The problem is how a small antibody domain can grip a helical surface that is greasy in the middle and charged at its edges. The greasy part asks for nonpolar side chains that fit closely, while the rim offers acids and bases that want partners of opposite charge. The target is the DNA mismatch repair protein MutS from an Erysipelotrichaceae bacterium, or possibly one domain of it. The binder is a nanobody, a single antibody domain that makes contact mainly through three loops, CDR1, CDR2 and CDR3. Everything below, structures and outcomes alike, comes from model-based prediction, and no experiment has tested it.

Target sequence: MIETIDLHQLTRKEAEFVLNFRINAMPSSVREIVVIHGYHNGIKLRGYVRNVYAHPRVIQKIASTNPGETIFQLKK

Starting binder sequence: EVQLLESGGGLVQPGGSLRLSCAASGRISNILIMAWFRQAPGKERELVSEILRNDMISYADSVKGRFTISRDNSKNTLYLQMNSLKPEDTAVYYCNALQSLGDYSVFYWGQGTLVTVSS

Predicted starting complex, target first:
């Protein structure tokens, strides 16, 4: 299963809280998250999502062909 | 702290409609997410729909086009309008909220309201 989370216009701290909550609440059947963070107006949020954010269930981050998105791959 | 109280569940025939409400009370500030989850017997809890502080809304694929989430900020109440109900929508529906306290966050669950769709 694939879920989508839209973080645009959130602060980095708010995005951290939202990501932690949603990933912790996701059932084991969810294996992929499309994280929407923005591109031009979201450069700091993009950098945070791609380079700083960490969660034990996130095993890989993939840069989407859409530059406003990052894909998180989750373990079960 | 925040209290969440769900209402509006019940027994309905297939094709029917129900409207769930979730009233939030207490110290309600900096709510980042209001959401509906559901858990059917023998299944894992799943996200049904959510509204984020940035007003973005999402729906599970299984309910798109049939369910509508909304909120009334003046009443601190979240709604879920459920139309064209099916037997597979039978579950306990939970209200959920994520609150920011600055350096920390806290989440809350309601006790749930049962929705039964049977012919």
């Amino acid at each position: 299963m694939i879920e989508t989370i839209d973080l645009h216009q959130l602060t980095r701290k708010e995005a951290e809280f939202v990501l932690n909550f949603r990933i912790n609440a996701m059932p084991s059947s969810v294996r992929e998250i499309v994280v929407i963070h923005g591109y031009h107006n979201g450069i700091k949020l993009r950098g945070y999502v791609r380079n700083v954010y960490a969660h034990p269930r996130v095993i890989q981050k993939i840069a989407s062909t859409n530059p406003g998105e990052t894909i998180f791959q989750l373990k079960k | 702290e925040v209290q969440l109280l769900e209402s509006g569940g019940g027994l309905v025939q297939p094709g029917g409609s129900l409207r769930l409400s979730c009233a939030a009370s207490g110290r309600i500030s900096n709510i980042l997410i209001m959401a509906w989850f559901r858990q059917a017997p023998g299944k894992e809890r799943e996200l049904v729909s959510e509204i984020l502080r940035n007003d973005m809304i999402s729906y599970a694929d299984s309910v798109k086009g049939r369910f509508t989430i909304s909120r009334d900020n003046s009443k601190n109440t979240l709604y879920l309008q459920m139309n064209s109900l099916k037997p597979e929508d039978t579950a306990v529906y939970y209200c959920n909220a994520l609150q920011s306290l600055g350096d920390y966050s806290v989440f809350y669950w309601g006790q749930g309201t049962l929705v039964t769709v049977s012919s």

Residues are numbered sequentially along each chain, not by an antibody scheme. On the target, Phe17, Val18, Phe21 and Ala25 supply the greasy helical surface. Lys13, Glu14 and Arg22 lie among them, and Glu3, Asp6, Leu7, His8 and Leu10 sit on neighbouring strands and loops. The starting design has no confidently predicted pose, so its contacts can't be read at the outset. Each design below is compared with the current lead, which at first is the starting binder.

How is binding affected by Tyr104Gly? Tyr104 lies in the binder's CDR3, and no reliable contact can be assigned to it. The change removes the whole aromatic side chain.

Result: Negatively, according to the prediction; the design falls plainly behind, and Tyr104 stays. Glycine has no confidently placed contacts either, so the contacts can't explain the loss. An aromatic side chain may be useful here, but that is only an inference.

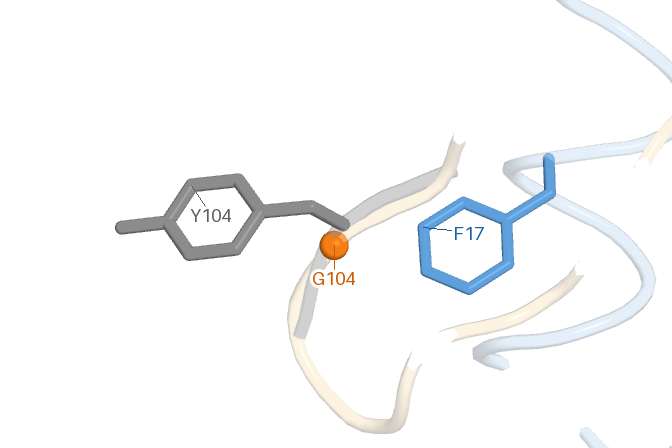
Close-up of the binder's Tyr104Gly change near target Phe17, with the old side chain in gray, the new one in orange and the target residue in blue. Here and below, any dashes link polar atoms that lie close in one sampled model; the discussion ignores those that don't recur across predictions.

I wonder if you could help me understand the effect of Ser100Met on how well the binder recognises the target. Ser100 is also in CDR3, a small polar residue with no confidently modelled contact. Methionine is longer, flexible and nonpolar.

Result: Recognition is predicted to improve plainly, and Met100 joins the current lead. A confident pose now appears, in which Met100 lies against the target's Lys13, Glu14 and Phe17. The likely reason is that methionine offers greasy surface to Phe17 and to the nonpolar stretches of the other two side chains, which serine is too small and polar to do.

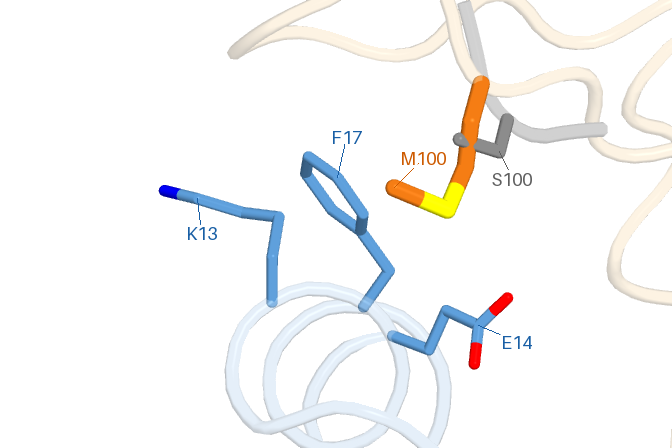
Close-up of the binder's Ser100Met change, with target Lys13, Glu14 and Phe17.

Does Glu50Asp impair binding of this binder to the target? Glu50, in CDR2, contacts the target's Arg22 and forms a salt bridge with it. Aspartate carries the same negative charge on a side chain one carbon shorter.

Result: No, it is predicted to improve binding, by a plain margin, and Asp50 is carried forward. The salt bridge to Arg22 survives, and Asp50 now also rests against Phe21. The shorter acid probably suits the space beside Phe21 while still answering the arginine's charge.

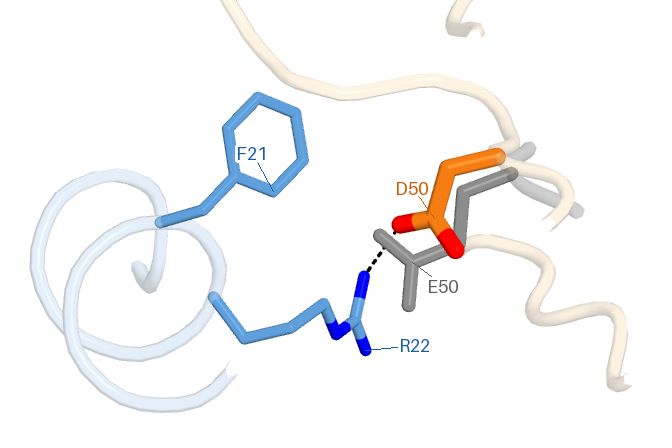
Close-up of the binder's Glu50Asp change, with target Phe21 and Arg22.

Would you please tell me where the Arg53His variant stands relative to the current lead in terms of binding the target? Arg53, in CDR2, forms a salt bridge with the target's Glu14, packs against it, and hydrogen-bonds to the backbone of Gln9.

Result: About level with the lead, as modelled, so Arg53 is kept. His53 holds on to Glu14 through a hydrogen bond and direct contact, but the link to Gln9 goes. Nearby, the binder's Asn54 loses its hydrogen bond to the backbone of His8 and its contact with Leu10. Keeping a polar partner for Glu14 may be what limits the damage.

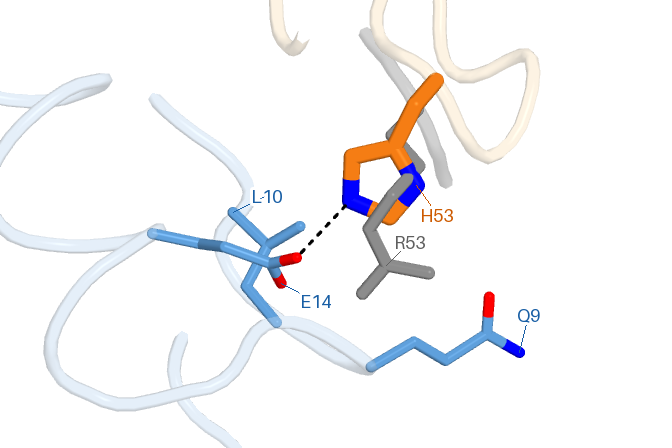
Close-up of the binder's Arg53His change, with target Gln9, Leu10 and Glu14.

How is binding affected by Leu32Asn? Leu32, in CDR1, sits against the target's Glu14, Phe17 and Val18. Asparagine is similar in size but polar.

Result: Very negatively, in the model's estimate; the drop is large, and Leu32 remains. The confident pose disappears, so no contacts can be given for Asn32. A polar amide is probably a poor substitute for a greasy side chain facing Phe17 and Val18.

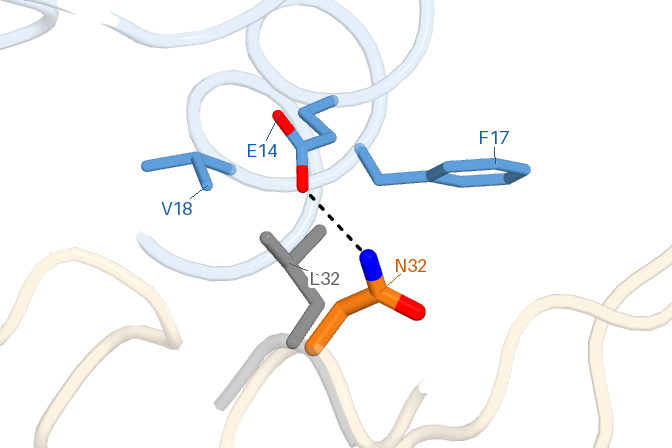
Close-up of the binder's Leu32Asn change, with target Glu14, Phe17 and Val18.

I wonder if you could help me understand the effect of Met56Arg on how well the binder recognises the target. Met56, in CDR2, touches the target's Asp6 and His8. Arginine brings a positive charge to a place where Asp6 is negative.

Result: Predicted recognition looks essentially the same, and Met56 stays for now. Arg56 gains a salt bridge with Asp6 but gives up the contact with His8. One plausible reading is that the gain in charge pairing is offset by the lost contact.

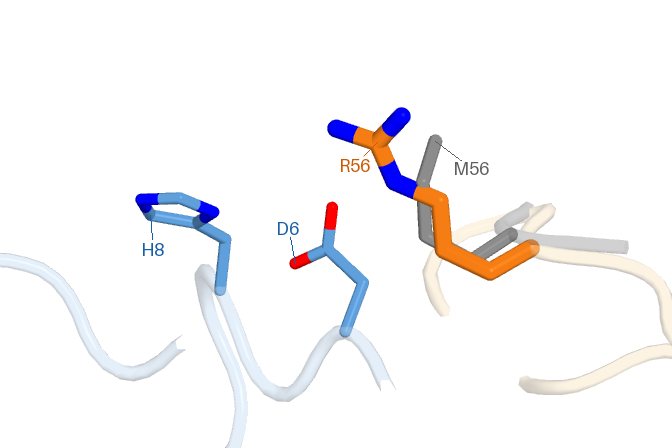
Close-up of the binder's Met56Arg change, with target Asp6 and His8.

Does Leu32Asn/Asn54Ser impair binding of this binder to the target? Leu32 contacts Glu14, Phe17 and Val18, as before. Asn54, in CDR2, hydrogen-bonds to the backbone of the target's His8 and lies against Leu10; serine is a shorter polar residue.

Result: Yes, binding is predicted to be badly impaired, and neither change is kept. The confident pose is lost again. Leu32Asn alone has already shown a similarly large drop, so it could account for this one, and the separate effect of Asn54Ser can't be judged.

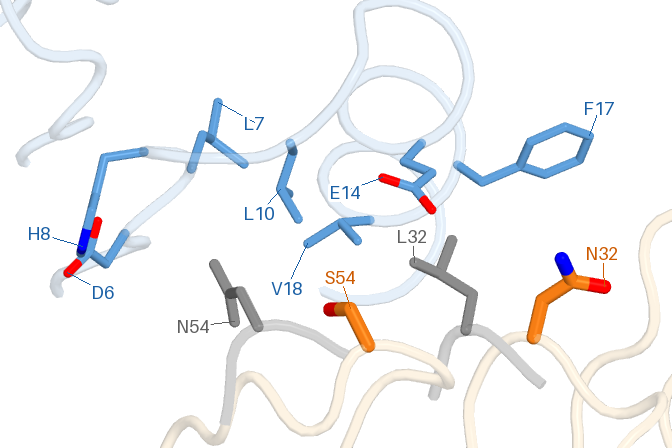
Close-up of the binder's Leu32Asn and Asn54Ser changes, with target Asp6, Leu7, His8, Leu10, Glu14, Phe17 and Val18.

Would you please tell me where the Leu52Tyr variant stands relative to the current lead in terms of binding the target? Leu52, in CDR2, touches the target's Val18. Tyrosine is much larger, and aromatic.

Result: Behind the lead, by a plain predicted margin, so Leu52 stays. This happens even though Tyr52 touches more of the target, reaching Val18, Phe21 and Arg22, while Met56 gains contact with Ile5. Arg53, however, no longer packs against Glu14. The bulky ring may fit only at a cost to its surroundings; more contacts don't guarantee a better design.

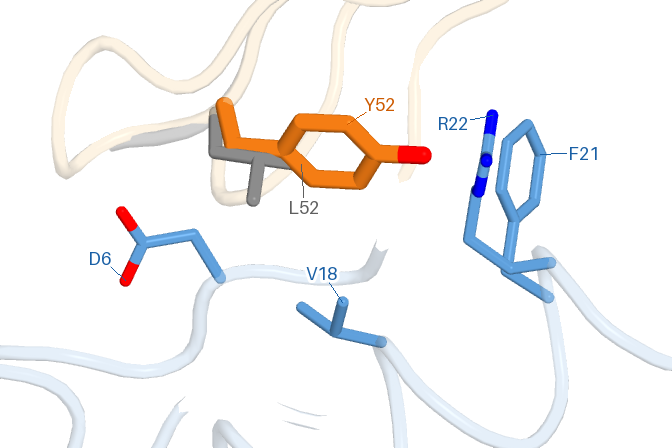
Close-up of the binder's Leu52Tyr change, with target Asp6, Val18, Phe21 and Arg22.

How is binding affected by Leu32Val/Asp103Glu? Leu32 contacts Glu14, Phe17 and Val18, and Asp103, in CDR3, lies against the target's Lys13. The first change shortens a greasy side chain; the second lengthens an acidic one.

Result: It isn't, really, as far as the prediction can tell, and the lead is unchanged. Val32 keeps only the contact with Glu14, whereas Glu103 forms a salt bridge with Lys13. Elsewhere, Arg53 reaches Leu10 and Leu98 reaches Phe17. These gains may compensate for the smaller residue at 32, but the pair was not separated.

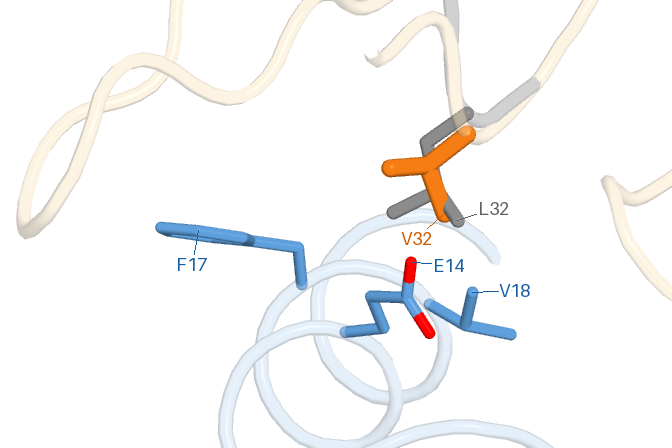
Close-up of the binder's Leu32Val change, with target Glu14, Phe17 and Val18.

I wonder if you could help me understand the effect of Leu32Met on how well the binder recognises the target. The same Leu32 is replaced by another nonpolar residue, this one longer and unbranched.

Result: Recognition is predicted to suffer badly, and Leu32 is retained. Met32 touches Leu10, Glu14 and Val18 but not Phe17, and Arg53 loses its packing against Glu14. These shifts don't fully explain so large a drop, since Val32 also gave up Phe17 in a design that held level. The position appears sensitive to shape as well as to greasiness.

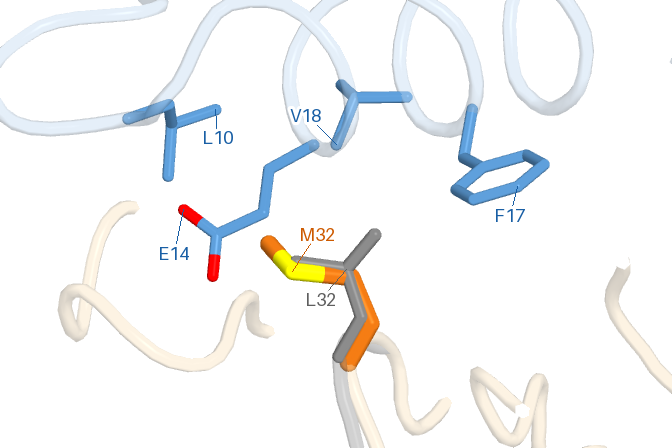
Close-up of the binder's Leu32Met change, with target Leu10, Glu14, Phe17 and Val18.

Does Ile33Trp impair binding of this binder to the target? Ile33, next to Leu32 in CDR1, lies against the target's Val18 and Phe21. Tryptophan is also largely nonpolar but far bigger.

Result: Yes, binding is predicted to be severely impaired, and Ile33 stays. No confident pose remains, so Trp33 has no contacts to report. Its size is the likely problem: the space that takes isoleucine may not admit a double ring.

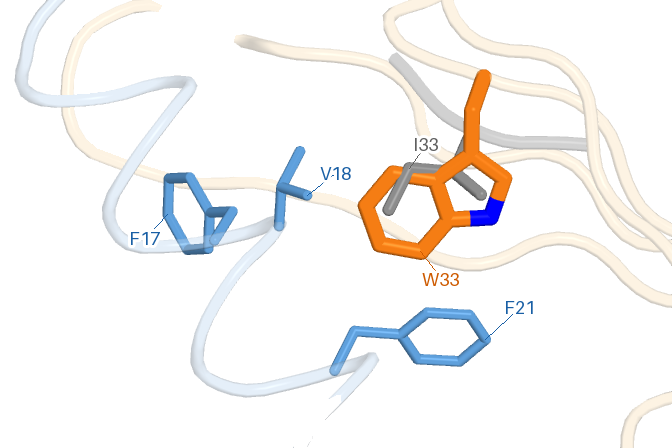
Close-up of the binder's Ile33Trp change, with target Phe17, Val18 and Phe21.

Would you please tell me where the Phe107Gln variant stands relative to the current lead in terms of binding the target? Phe107, in CDR3, packs against the target's Phe21. Glutamine is polar, uncharged and without a ring.

Result: Ahead of the lead, by a plain predicted margin, and Gln107 is carried forward. Gln107 still touches Phe21, and the binder's Asn96 and Leu98 now touch it too, while Leu52 reaches Leu10. There are losses as well: Arg53 gives up its hydrogen bond to Gln9 and its packing on Glu14, and Asn54 its hydrogen bond to His8. Perhaps the less bulky glutamine leaves room for its neighbours around Phe21.

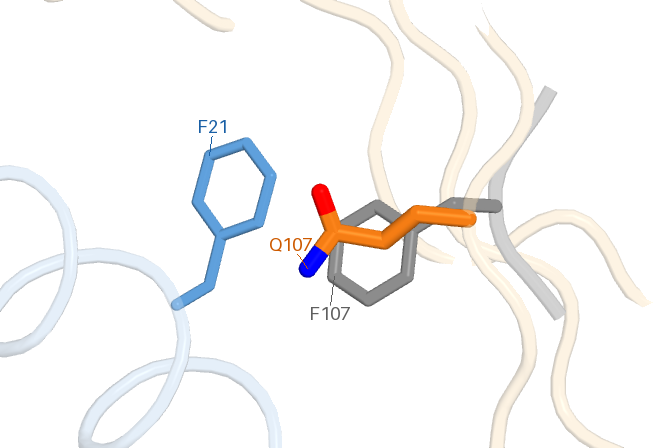
Close-up of the binder's Phe107Gln change, with target Phe21.

How is binding affected by Leu52Pro/Met56Arg? In the current lead, Leu52 touches the target's Leu10 and Val18, and Met56 touches Asp6. Both lie in CDR2; proline is compact and rigid, and arginine is positively charged.

Result: Positively, in the prediction, by a plain margin, and both changes are carried forward. Pro52 has only faint contact with Val18 and Arg22. Arg56 forms a salt bridge with Asp6, and its backbone hydrogen-bonds to Arg22. Asn54 regains the His8 backbone, adds that of Asp6, and touches Leu10, though Asn96 leaves Phe21. The improved polar contacts may explain the gain, but the pair was not separated; Met56Arg alone was level in an earlier lead.

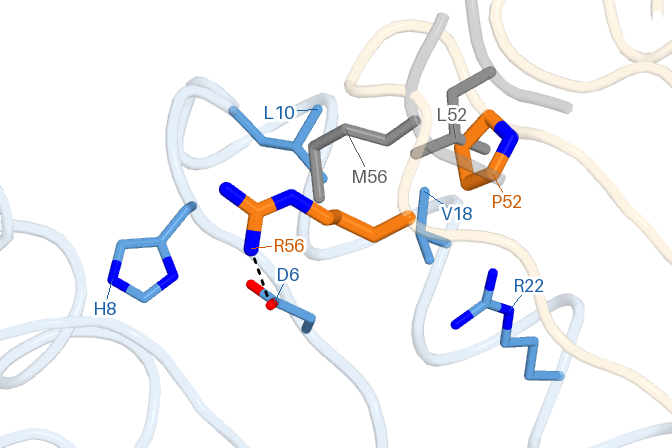
Close-up of the binder's Leu52Pro and Met56Arg changes, with target Asp6, His8, Leu10, Val18 and Arg22.

I wonder if you could help me understand the effect of Arg56Tyr on how well the binder recognises the target. Arg56 now packs against Asp6, forms a salt bridge with it, and hydrogen-bonds through its own backbone to Arg22. Tyrosine has no positive charge to offer.

Result: Predicted recognition looks essentially the same, and Arg56 is kept. Tyr56 still touches Asp6 and keeps the backbone hydrogen bond to Arg22, losing only the salt bridge. The retained contacts probably make up for the missing charge.

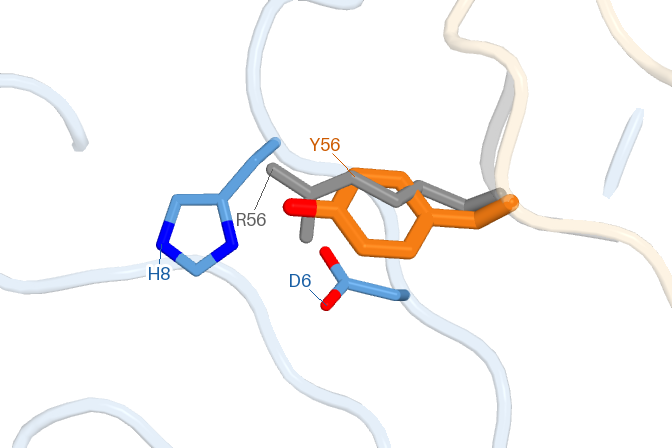
Close-up of the binder's Arg56Tyr change, with target Asp6 and His8.

Does Ser105Arg impair binding of this binder to the target? Ser105, in CDR3, lies against the target's Phe17. Arginine is far longer and positively charged.

Result: No; binding is predicted to be left intact, neither better nor worse, and Ser105 stays. Arg105 keeps the contact with Phe17, and Asp103 now packs against Lys13. Phe17 offers no opposite charge, which may be why the added one brings no benefit.

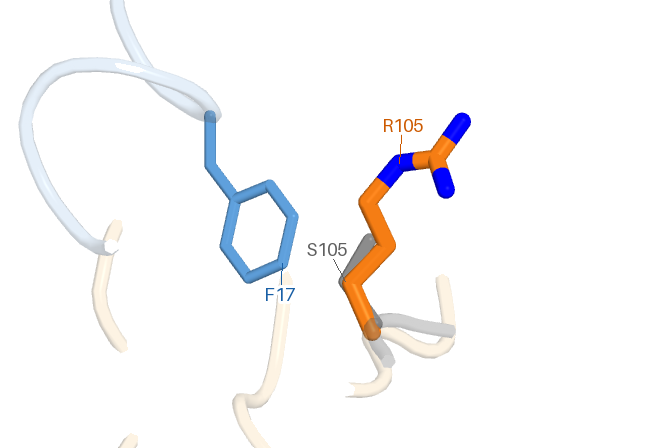
Close-up of the binder's Ser105Arg change, with target Phe17.

Would you please tell me where the Asp50Glu/Gln107Lys variant stands relative to the current lead in terms of binding the target? Asp50 touches Phe21 and Arg22 and forms a salt bridge with Arg22; Gln107 touches Phe21. One change lengthens an acid, and the other introduces a positive charge.

Result: Behind the lead, by a plain predicted margin, so Asp50 and Gln107 remain. Both new residues keep the direct contacts of the old ones. The losses are around them: Leu47 leaves Phe21, Ser58 leaves Arg22, and the backbone hydrogen bond from Arg56 to Arg22 goes. The longer acid may disturb this corner, in line with the earlier preference for aspartate, but the lysine could equally be responsible.

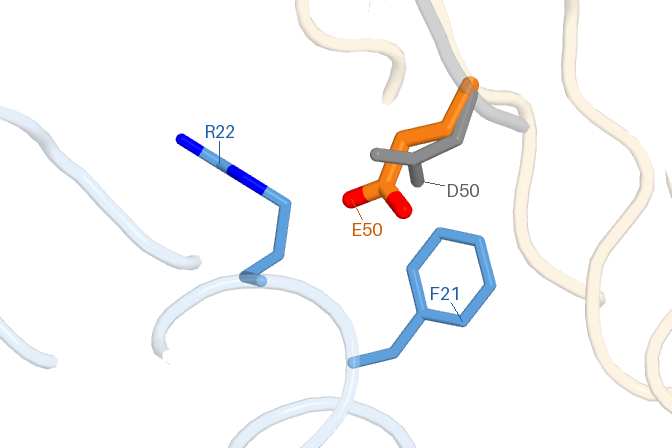
Close-up of the binder's Asp50Glu change, with target Phe21 and Arg22.

How is binding affected by Asp103Tyr? Asp103 has only slight contact with the target's Lys13 and Phe17. Tyrosine exchanges its negative charge for a large aromatic ring.

Result: It isn't, really, on the model's evidence, and Asp103 stays. Tyr103 packs more firmly against Lys13 but no longer touches Phe17. The added contact may be offset by the loss of a charge opposite to the lysine's.

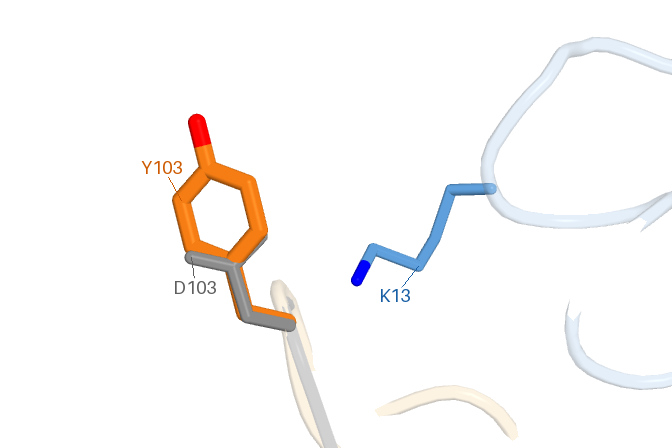
Close-up of the binder's Asp103Tyr change, with target Lys13.

The best design overall is therefore the current lead, which differs from the start by Ser100Met, Glu50Asp, Phe107Gln, Leu52Pro and Met56Arg. It is predicted to be far better than the starting binder, with a confident interface.

Final binder sequence: EVQLLESGGGLVQPGGSLRLSCAASGRISNILIMAWFRQAPGKERELVSDIPRNDRISYADSVKGRFTISRDNSKNTLYLQMNSLKPEDTAVYYCNALQMLGDYSVQYWGQGTLVTVSS

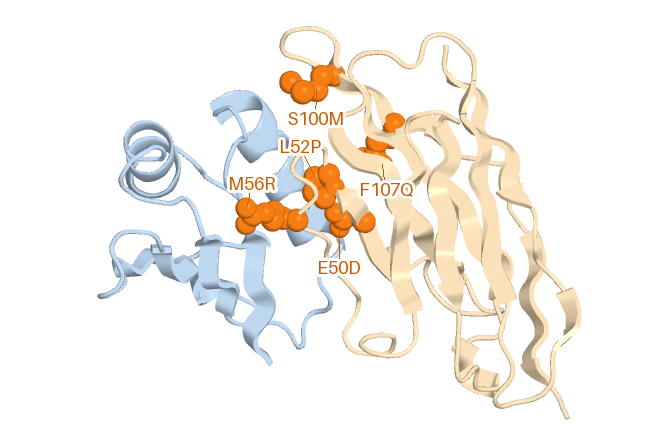
The whole final complex, with the target in pale blue, the binder in pale orange, and the side chains that differ from the start as orange spheres.

What does this target want from a binder? The predictions favor a compact greasy core facing Phe17, Val18 and Phe21. Leucine at 32 and isoleucine at 33 serve it best among the residues tried: asparagine or methionine at 32 and tryptophan at 33 are costly, while valine at 32 was level only alongside a second change. Methionine at 100 extends this core over Phe17 and the neighbouring Lys13 and Glu14.

Around the core, they favor matched charge and modest size. An acid at 50 should answer Arg22, with aspartate preferred to glutamate, most clearly where that change was made alone. At 53, a polar partner for Glu14 is enough, since histidine matches arginine. Position 56 can meet Asp6 with arginine, though tyrosine does as well. Asn54 helps through the backbones of Asp6 and His8, but its own importance remains untested. At 107, glutamine is favored over phenylalanine, and lysine is doubtful. At 52, tyrosine is best avoided, while proline is known to work only together with Arg56. Positions 103 and 105 are tolerant and seem to offer little to gain. The predictions, then, advise against polarity in the core, against bulk where space is short, and against counting contacts as if each were worth the same.